# A helical minibinder against a Thermoflavifilum Rieske protein

The target is a Rieske [2Fe-2S] domain-containing protein from Thermoflavifilum, possibly just one domain of it.

Target sequence: MNRRHFLRETCSLCVTAMIAGWLAESCAGSGRVIQAGVNGQEVEIKASELEDNRFQVIDAAGLRYRIAVRREAEGQYVALLLMCTHARNPVTLTGNGFYCPLHGSRFDDQGNVVQGPAQQPLVHLPVNMDPQGLLHIHLQPWMKES

Starting sequence of the 65-residue minibinder: NRKIREIIRLRRIIDRISRIIDRLIQYEMQNGVDDPRLVRLIQRLMRRIDRLQRRIERLVAELAQ

Predicted structure:
């Protein structure tokens, strides 16, 4: 399975899903980023794309910030907006949580602050799974680009 | 140094605006309010932080010369 044509077709499918507002699988081993679109006030991804206790990063078209999602237990998920609560700079996933390179704030894997200058946790987004196995991550109106 | 003092001042302003944004976001989440005026205020404050941060970055770059 080493043909470049196969990899390109897989990546094209991911792009198509993003345009249609459906979740895309990561097309490359580039750090577990799923391309997705915003559908109304939601981002949708397949629950099958998550590993237990590992965050999956989602890049949703129409949002300024990425989202990190993890399965905690059967039917239980956490979704965090990757926006530093200090200067609103994007944060990055680390082995132990999240890091803002702008001023050095650190957050644990529940999004709680472990190192300032941030003083508030990362924003938690409500998430639910439907009978078809899609996760619906619920957005706030201010998160969408206007 | 004058540039260093200005950077510290700008960071303090960012801190104040950030706390305001936190309160507005918390209010929105707790009350489920879809008020376009509140949404625009949050976004405007976030853009103000962006501008202040860009000014800090220019000052830092000038100090590196």
């Amino acid at each position: 399975m080493n043909r470049r044509h196969f990899l390109r077709e897989t990546c094209s499918l991911c792009v198509t899903a993003m345009i249609a507002g459906w979740l895309a699988e990561s097309c490359a081993g580039s750090g577990r980023v799923i391309q997705a679109g915003v559908n109304g006030q939601e981002v949708e991804i397949k629950a099958s794309e998550l590993e237990d206790n590992r965050f999956q990063v989602i890049d949703a078209a129409g949002l300024r910030y990425r989202i990190a999602v993890r399965r905690e237990a059967e039917g239980q998920y956490v979704a965090l907006l990757l926006m530093c609560t200090h200067a609103r700079n994007p944060v990055t996933l680390t082995g132990n949580g999240f890091y803002c390179p702008l001023h050095g704030s650190r957050f644990d894997d529940q999004g709680n602050v472990v190192q300032g200058p941030a003083q508030q946790p990362l924003v938690h987004l409500p998430v639910n799974m439907d009978p078809q196995g899609l996760l619906h991550i619920h957005l706030q109106p201010w998160m969408k680009e206007s | 140094n004058r540039k260093i003092r200005e950077i510290i001042r700008l960071r303090r302003i960012i801190d104040r605006i950030s706390r305001i944004i936190d309160r507005l976001i918390q209010y929105e989440m707790q009350n489920g309010v879809d008020d376009p005026r509140l949404v625009r205020l949050i976004q405007r404050l976030m853009r103000r932080i962006d501008r202040l941060q860009r000014r800090i970055e220019r000052l830092v770059a000038e100090l590196a010369q």

The site consists mostly of target loops, including those bearing Arg64, Thr85 to Arg88, Leu102, His103 and Gln120, together with a C-terminal segment containing the helical Pro141 and Trp142. Two binder helices lie against it.

Nothing here comes from experiment: all structures and binding effects are computational predictions. Each candidate makes one swap in the running best, which at first is the starting design.

## Helix 2 near the target's His103 and Trp142

Problem: How does Q53W, which puts a large aromatic ring on the binder's helix 2, affect the design?

Solution: It is predicted to impair binding severely. Gln53 rests against the target's Leu102 and hydrogen-bonds to His103. The tryptophan candidate cannot be placed reliably, so its contacts are unknown, but the ring may be too bulky for this spot. The swap is dropped.

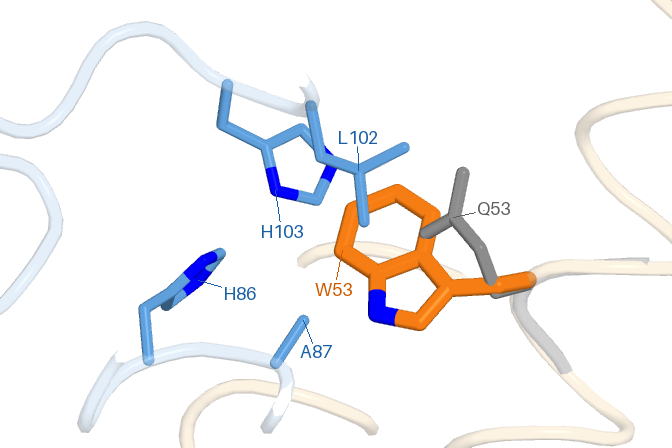
Q53W, laid onto the earlier design's pose near target His86, Ala87, Leu102 and His103, with the old side chain gray, the new one orange and target residues blue. Only one of the repeated predictions is pictured each time, with dashes for its possible hydrogen bonds; the discussion ignores those that don't recur across predictions.

Problem: What follows from V39H, earlier on the same helix?

Solution: This candidate is expected to be a much weaker binder. Val39 lies against the target's Pro141 and Trp142, whereas histidine yields no dependable model of the complex. A larger, polar ring probably suits those nonpolar surfaces poorly, and valine stays.

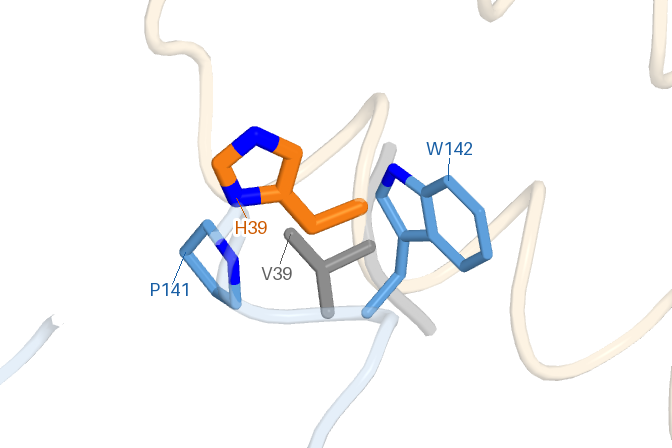
V39H beside target Pro141 and Trp142.

## Helix 1 and the target's Arg88 loop

Problem: D22M exchanges an acid on helix 1 for a flexible, nonpolar side chain. What happens?

Solution: The modelled interaction gets far weaker. Asp22 forms a salt bridge with the target's Arg88 and touches Gln120. With methionine the binding position becomes uncertain, plausibly because the arginine loses its countercharge. The running best is unchanged.

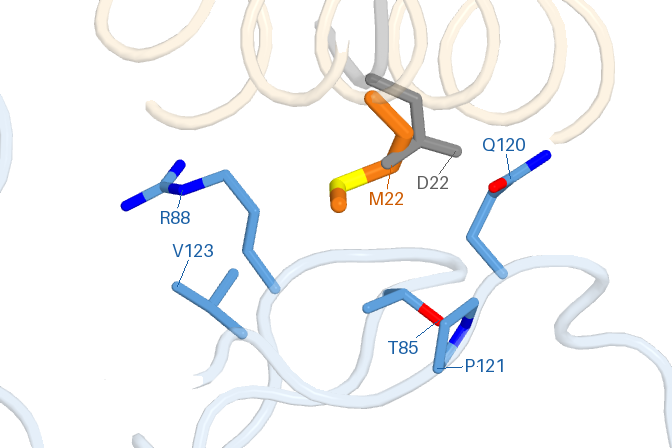
D22M among target Thr85, Arg88, Gln120, Pro121 and Val123.

Problem: How does D22L, a branched side chain at that position, compare with the running best?

Solution: It underperforms badly in silico, again without a trustworthy bound arrangement. Leucine resembles aspartate in shape but cannot pair with Arg88, which suggests that filling the space is not enough. Asp22 remains.

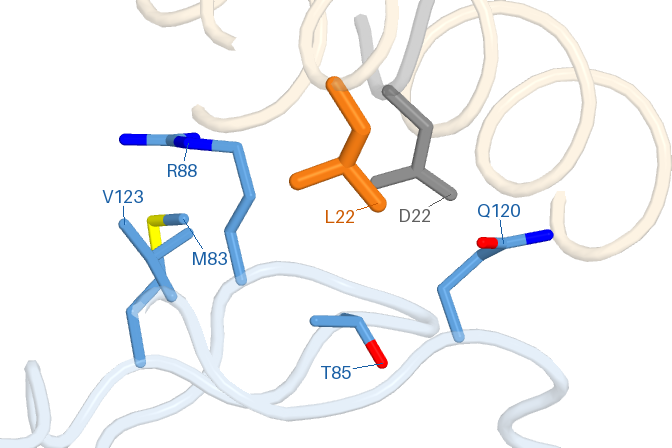
D22L among target Met83, Thr85, Arg88, Gln120 and Val123.

Problem: One turn earlier, S18Q lengthens a polar side chain. What is the effect?

Solution: The swap is predicted to be strongly deleterious and is discarded. Ser18 hydrogen-bonds to the backbone of the target's Thr85 and His86, and engages Arg88 through both its side chain and its own backbone. The glutamine candidate finds no convincing placement. Such a close approach probably leaves room only for a short side chain.

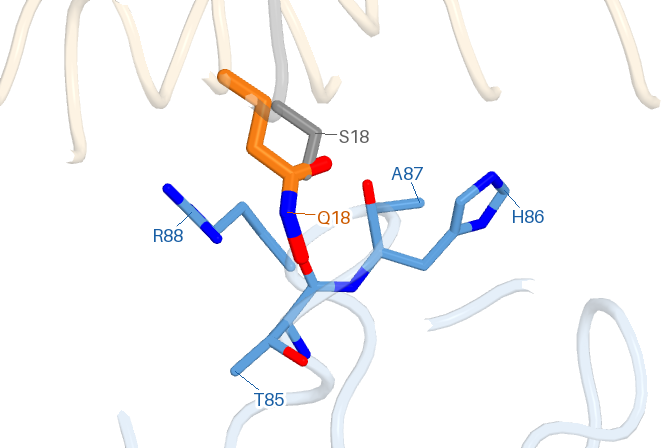
S18Q beside target Thr85, His86, Ala87 and Arg88.

## The target's C-terminal segment

Problem: What does E28V, replacing an acid with a small hydrophobe on helix 1, do?

Solution: It is predicted to improve binding and becomes the running best. Glu28 only grazes the target's Gln140, Pro141 and Trp142, and Val28 just brushes Gln140 and Trp142. Elsewhere, the binder's Gln43 loses its hydrogen bond to the Trp142 backbone. These contacts do not explain the gain, though removing an unpaired charge beside a nonpolar patch may help.

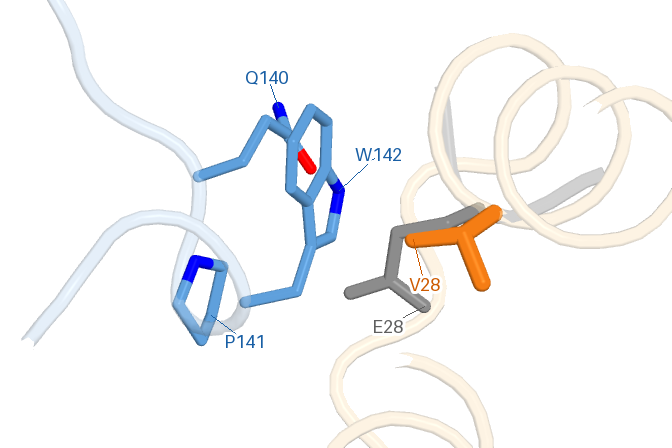
E28V near target Gln140, Pro141 and Trp142.

Problem: With Val28 in place, how does Q43K on helix 2 fare?

Solution: This candidate is expected to be a stronger binder, so Lys43 is carried forward with Val28. Like the glutamine, lysine lies against the target's Trp142 and hydrogen-bonds to the Lys144 backbone. Farther away, the binder's Gln53 regains its bond to His103, while its Ile14 loses contact with Ala87. The positive charge may complement the target's nearby Glu145, but no salt bridge is seen and the cause is uncertain.

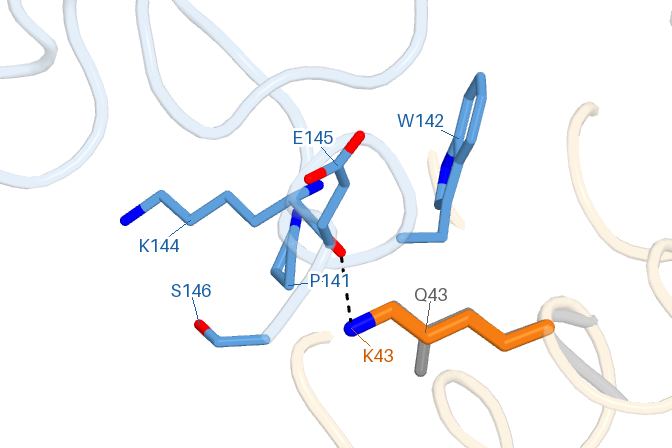
Q43K beside target Pro141, Trp142, Lys144, Glu145 and Ser146.

## Polar contacts along helix 1

Problem: D15S trades an acid for a small hydroxyl-bearing side chain. What is the result?

Solution: The swap is predicted to be neutral. Serine hydrogen-bonds to the target's His86 just as Asp15 does, so the charge appears dispensable. The binder's Ile14 returns to Ala87 and its Lys43 bonds to the Ser146 backbone, with no net benefit. The running best keeps Asp15.

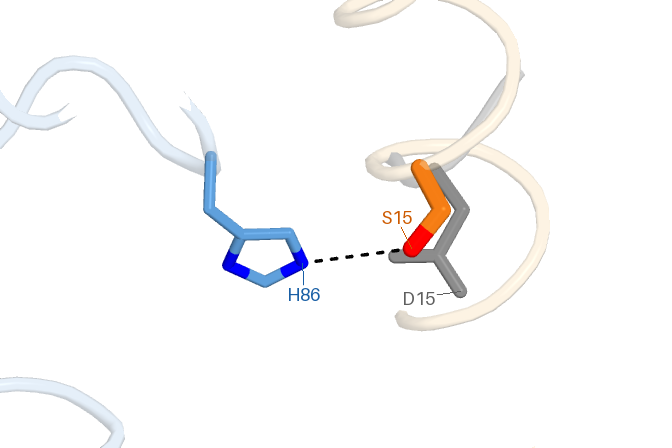
D15S beside target His86.

Problem: D22E keeps the charge and adds one methylene group. How does it perform?

Solution: It underperforms in silico and is set aside. Glu22 preserves both the salt bridge with the target's Arg88 and the contact with Gln120, so no missing partner explains the drop. Taken with methionine and leucine, this suggests that the negative charge anchors the complex and that aspartate's shorter reach fits best.

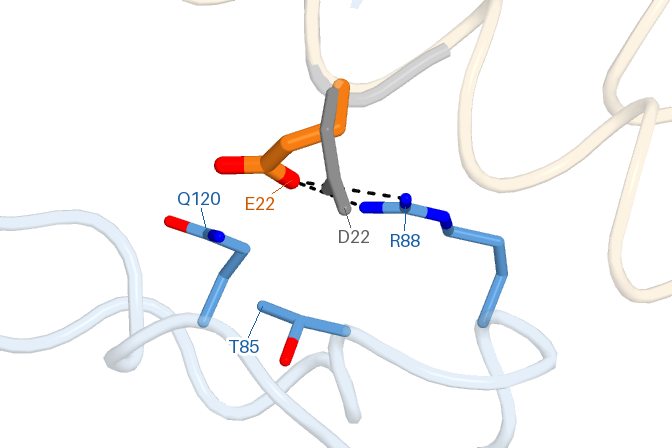
D22E beside target Thr85, Arg88 and Gln120.

## Side chains facing the target's Trp142 and Leu102

Problem: What comes of shrinking a helix 2 side chain with V39A?

Solution: The modelled interaction stays about as strong. Alanine still reaches the target's Pro141 and Trp142, and the binder's Met29 picks up a contact with Met143. A methyl group seems sufficient here, but with no clear gain Val39 is retained.

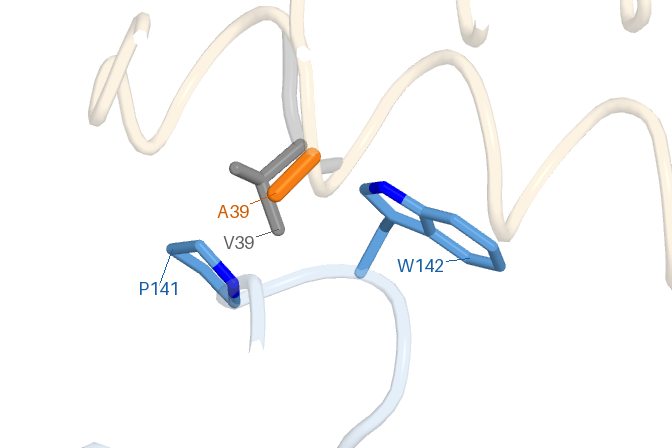
V39A beside target Pro141 and Trp142.

Problem: Q53V replaces an amide with a compact hydrophobe. How does the prediction respond?

Solution: Predicted binding is essentially unchanged. Valine keeps the contact with the target's Leu102 and gives up the hydrogen bond to His103. That bond therefore looks dispensable, and its loss alone is unlikely to explain the tryptophan result. Gln53 stays.

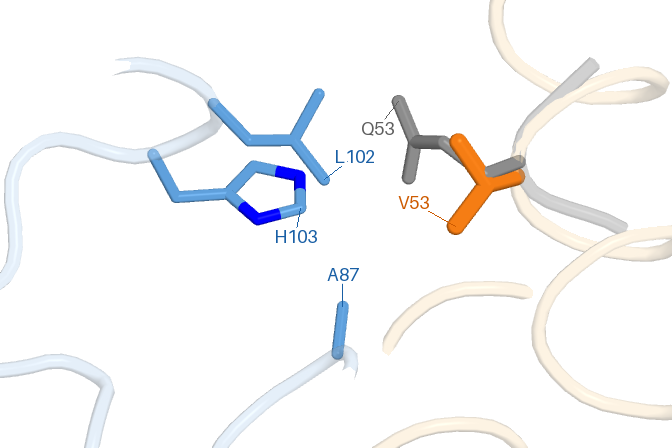
Q53V near target Ala87, Leu102 and His103.

Problem: What about V39I, which adds a carbon to the branched side chain?

Solution: This candidate performs on a par with the running best in silico and is not adopted. Isoleucine meets the target's Pro141 and Trp142 as valine does, so the position seems to allow some variation among compact aliphatic residues.

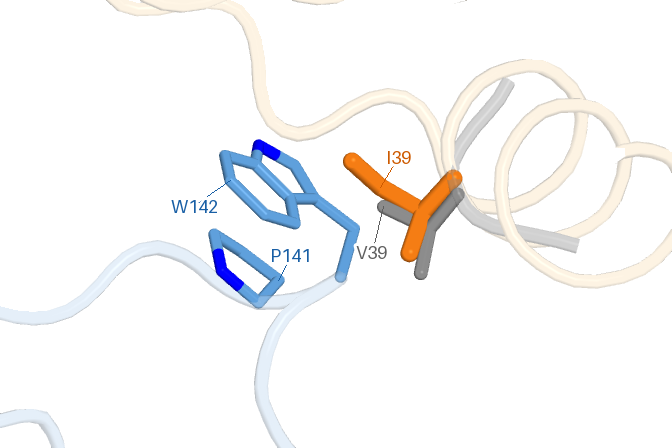
V39I beside target Pro141 and Trp142.

Problem: V28E restores the original helix 1 glutamate, now alongside Lys43. What is the outcome?

Solution: The reversal is predicted to impair binding, so Val28 is kept. Valine skims the target's Gln140 and Trp142, while glutamate skims Gln140 and Pro141. Valine is thus favored with either glutamine or lysine at binder position 43, showing that even a residue at the margin of the interface can matter.

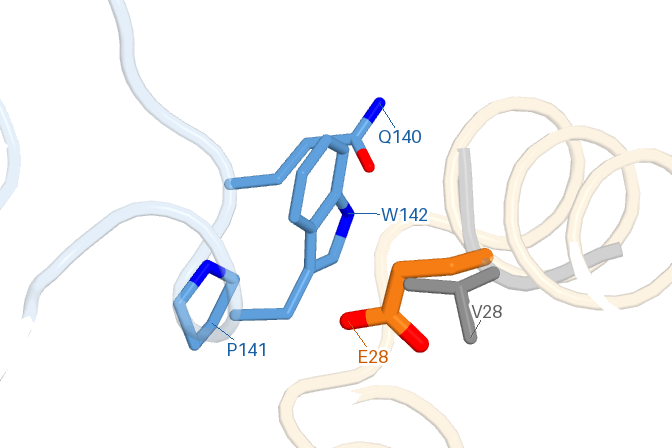
V28E near target Gln140, Pro141 and Trp142.

Problem: How does Q53H, introducing an imidazole ring on helix 2, compare?

Solution: The modelled interaction gets weaker, and the swap is dropped. Histidine touches the target's Ala87 as well as Leu102 but makes no hydrogen bond to His103, while the binder's Lys43 gains one to the Ser146 backbone. Since valine also lacks the His103 bond at no evident cost, ring shape is the likelier problem, consistent with the greater penalty for tryptophan.

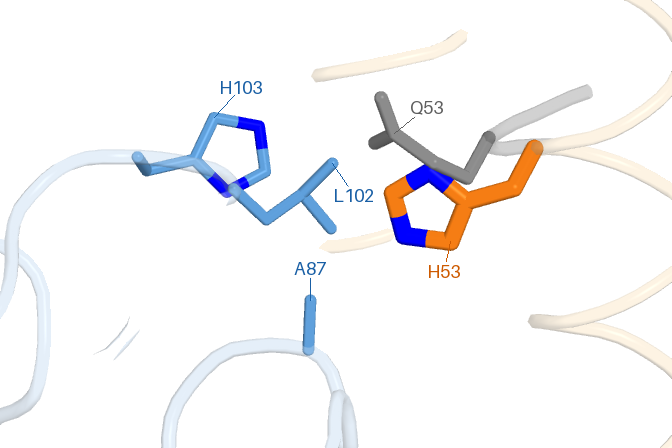
Q53H near target Ala87, Leu102 and His103.

Problem: What does a longer, unbranched side chain bring in V39M?

Solution: The swap is predicted to be deleterious, and valine remains. Methionine still contacts the target's Pro141 and Trp142, but the binder's Met29 leaves Val123 and touches Met143. Alanine also produces that Met143 contact without harm, so losing Val123 may matter more. The extra length perhaps nudges the helices out of their preferred position.

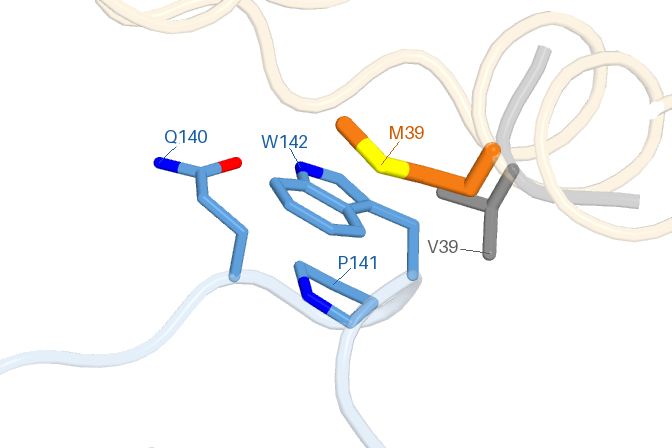
V39M near target Gln140, Pro141 and Trp142.

Problem: I42A trims a helix 2 side chain to a methyl group. What follows?

Solution: This candidate is expected to be a far weaker binder and is not kept. Ile42 sits firmly against the target's Trp142, which alanine hardly reaches. The binder's Met46 also loses contact with Arg88, and the return of its Ile14 to Ala87 does not compensate. Isoleucine's bulk probably covers the tryptophan and supports the neighboring packing.

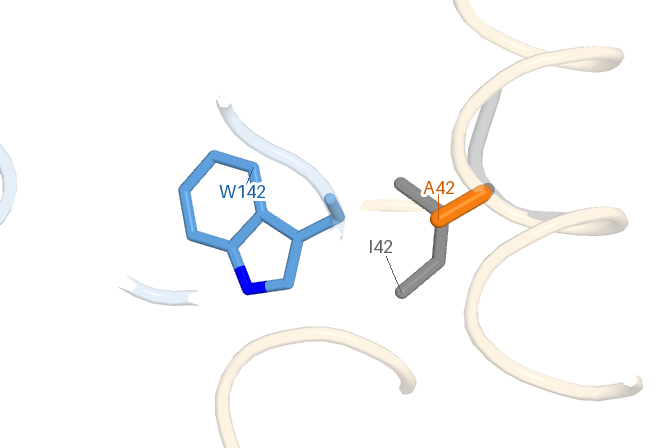
I42A beside target Trp142.

## The whole interface

The best design overall carries E28V and Q43K. It greatly outperforms the starting design in silico, and its interface is predicted with confidence.

Final sequence: NRKIREIIRLRRIIDRISRIIDRLIQYVMQNGVDDPRLVRLIKRLMRRIDRLQRRIERLVAELAQ

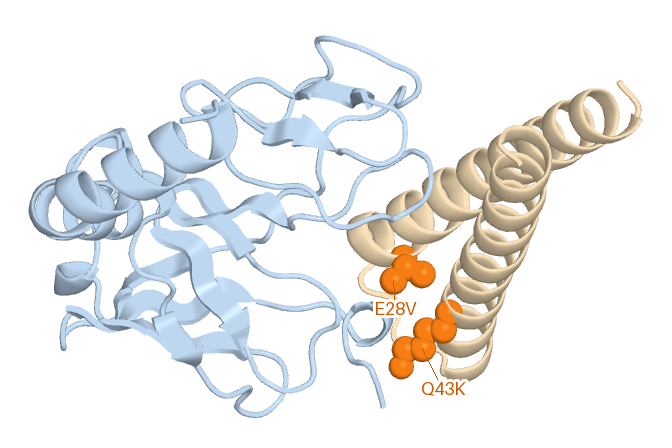
The final complex, with the target pale blue, the binder pale orange and the side chains changed by E28V and Q43K as orange spheres.

## What this target wants from a binder

At the target's Thr85 to Arg88 loop, the predictions favor short polar side chains: serine at binder position 18 to reach the backbone, and aspartate at 22 to pair with Arg88. Position 15 can bond to His86 with either aspartate or serine.

Around the target's Pro141 and Trp142, they favor a substantial hydrophobe such as isoleucine at binder position 42 and a compact one at 39, whether alanine, valine or isoleucine. Valine is preferred to glutamate at 28, and lysine to glutamine at 43. Beside the target's Leu102, glutamine and valine serve about equally at binder position 53.

The final model also pairs the binder's Asp50 with the target's Arg64, and sets binder Arg11, Ile21, Ile25, Met29, Met46 and Ile49 against the target, though no swap tests these positions.

The predictions argue against glutamine at 18, removing the charge or adding length at 22, an acid at 28, histidine or methionine at 39, alanine at 42, and aromatic rings at 53.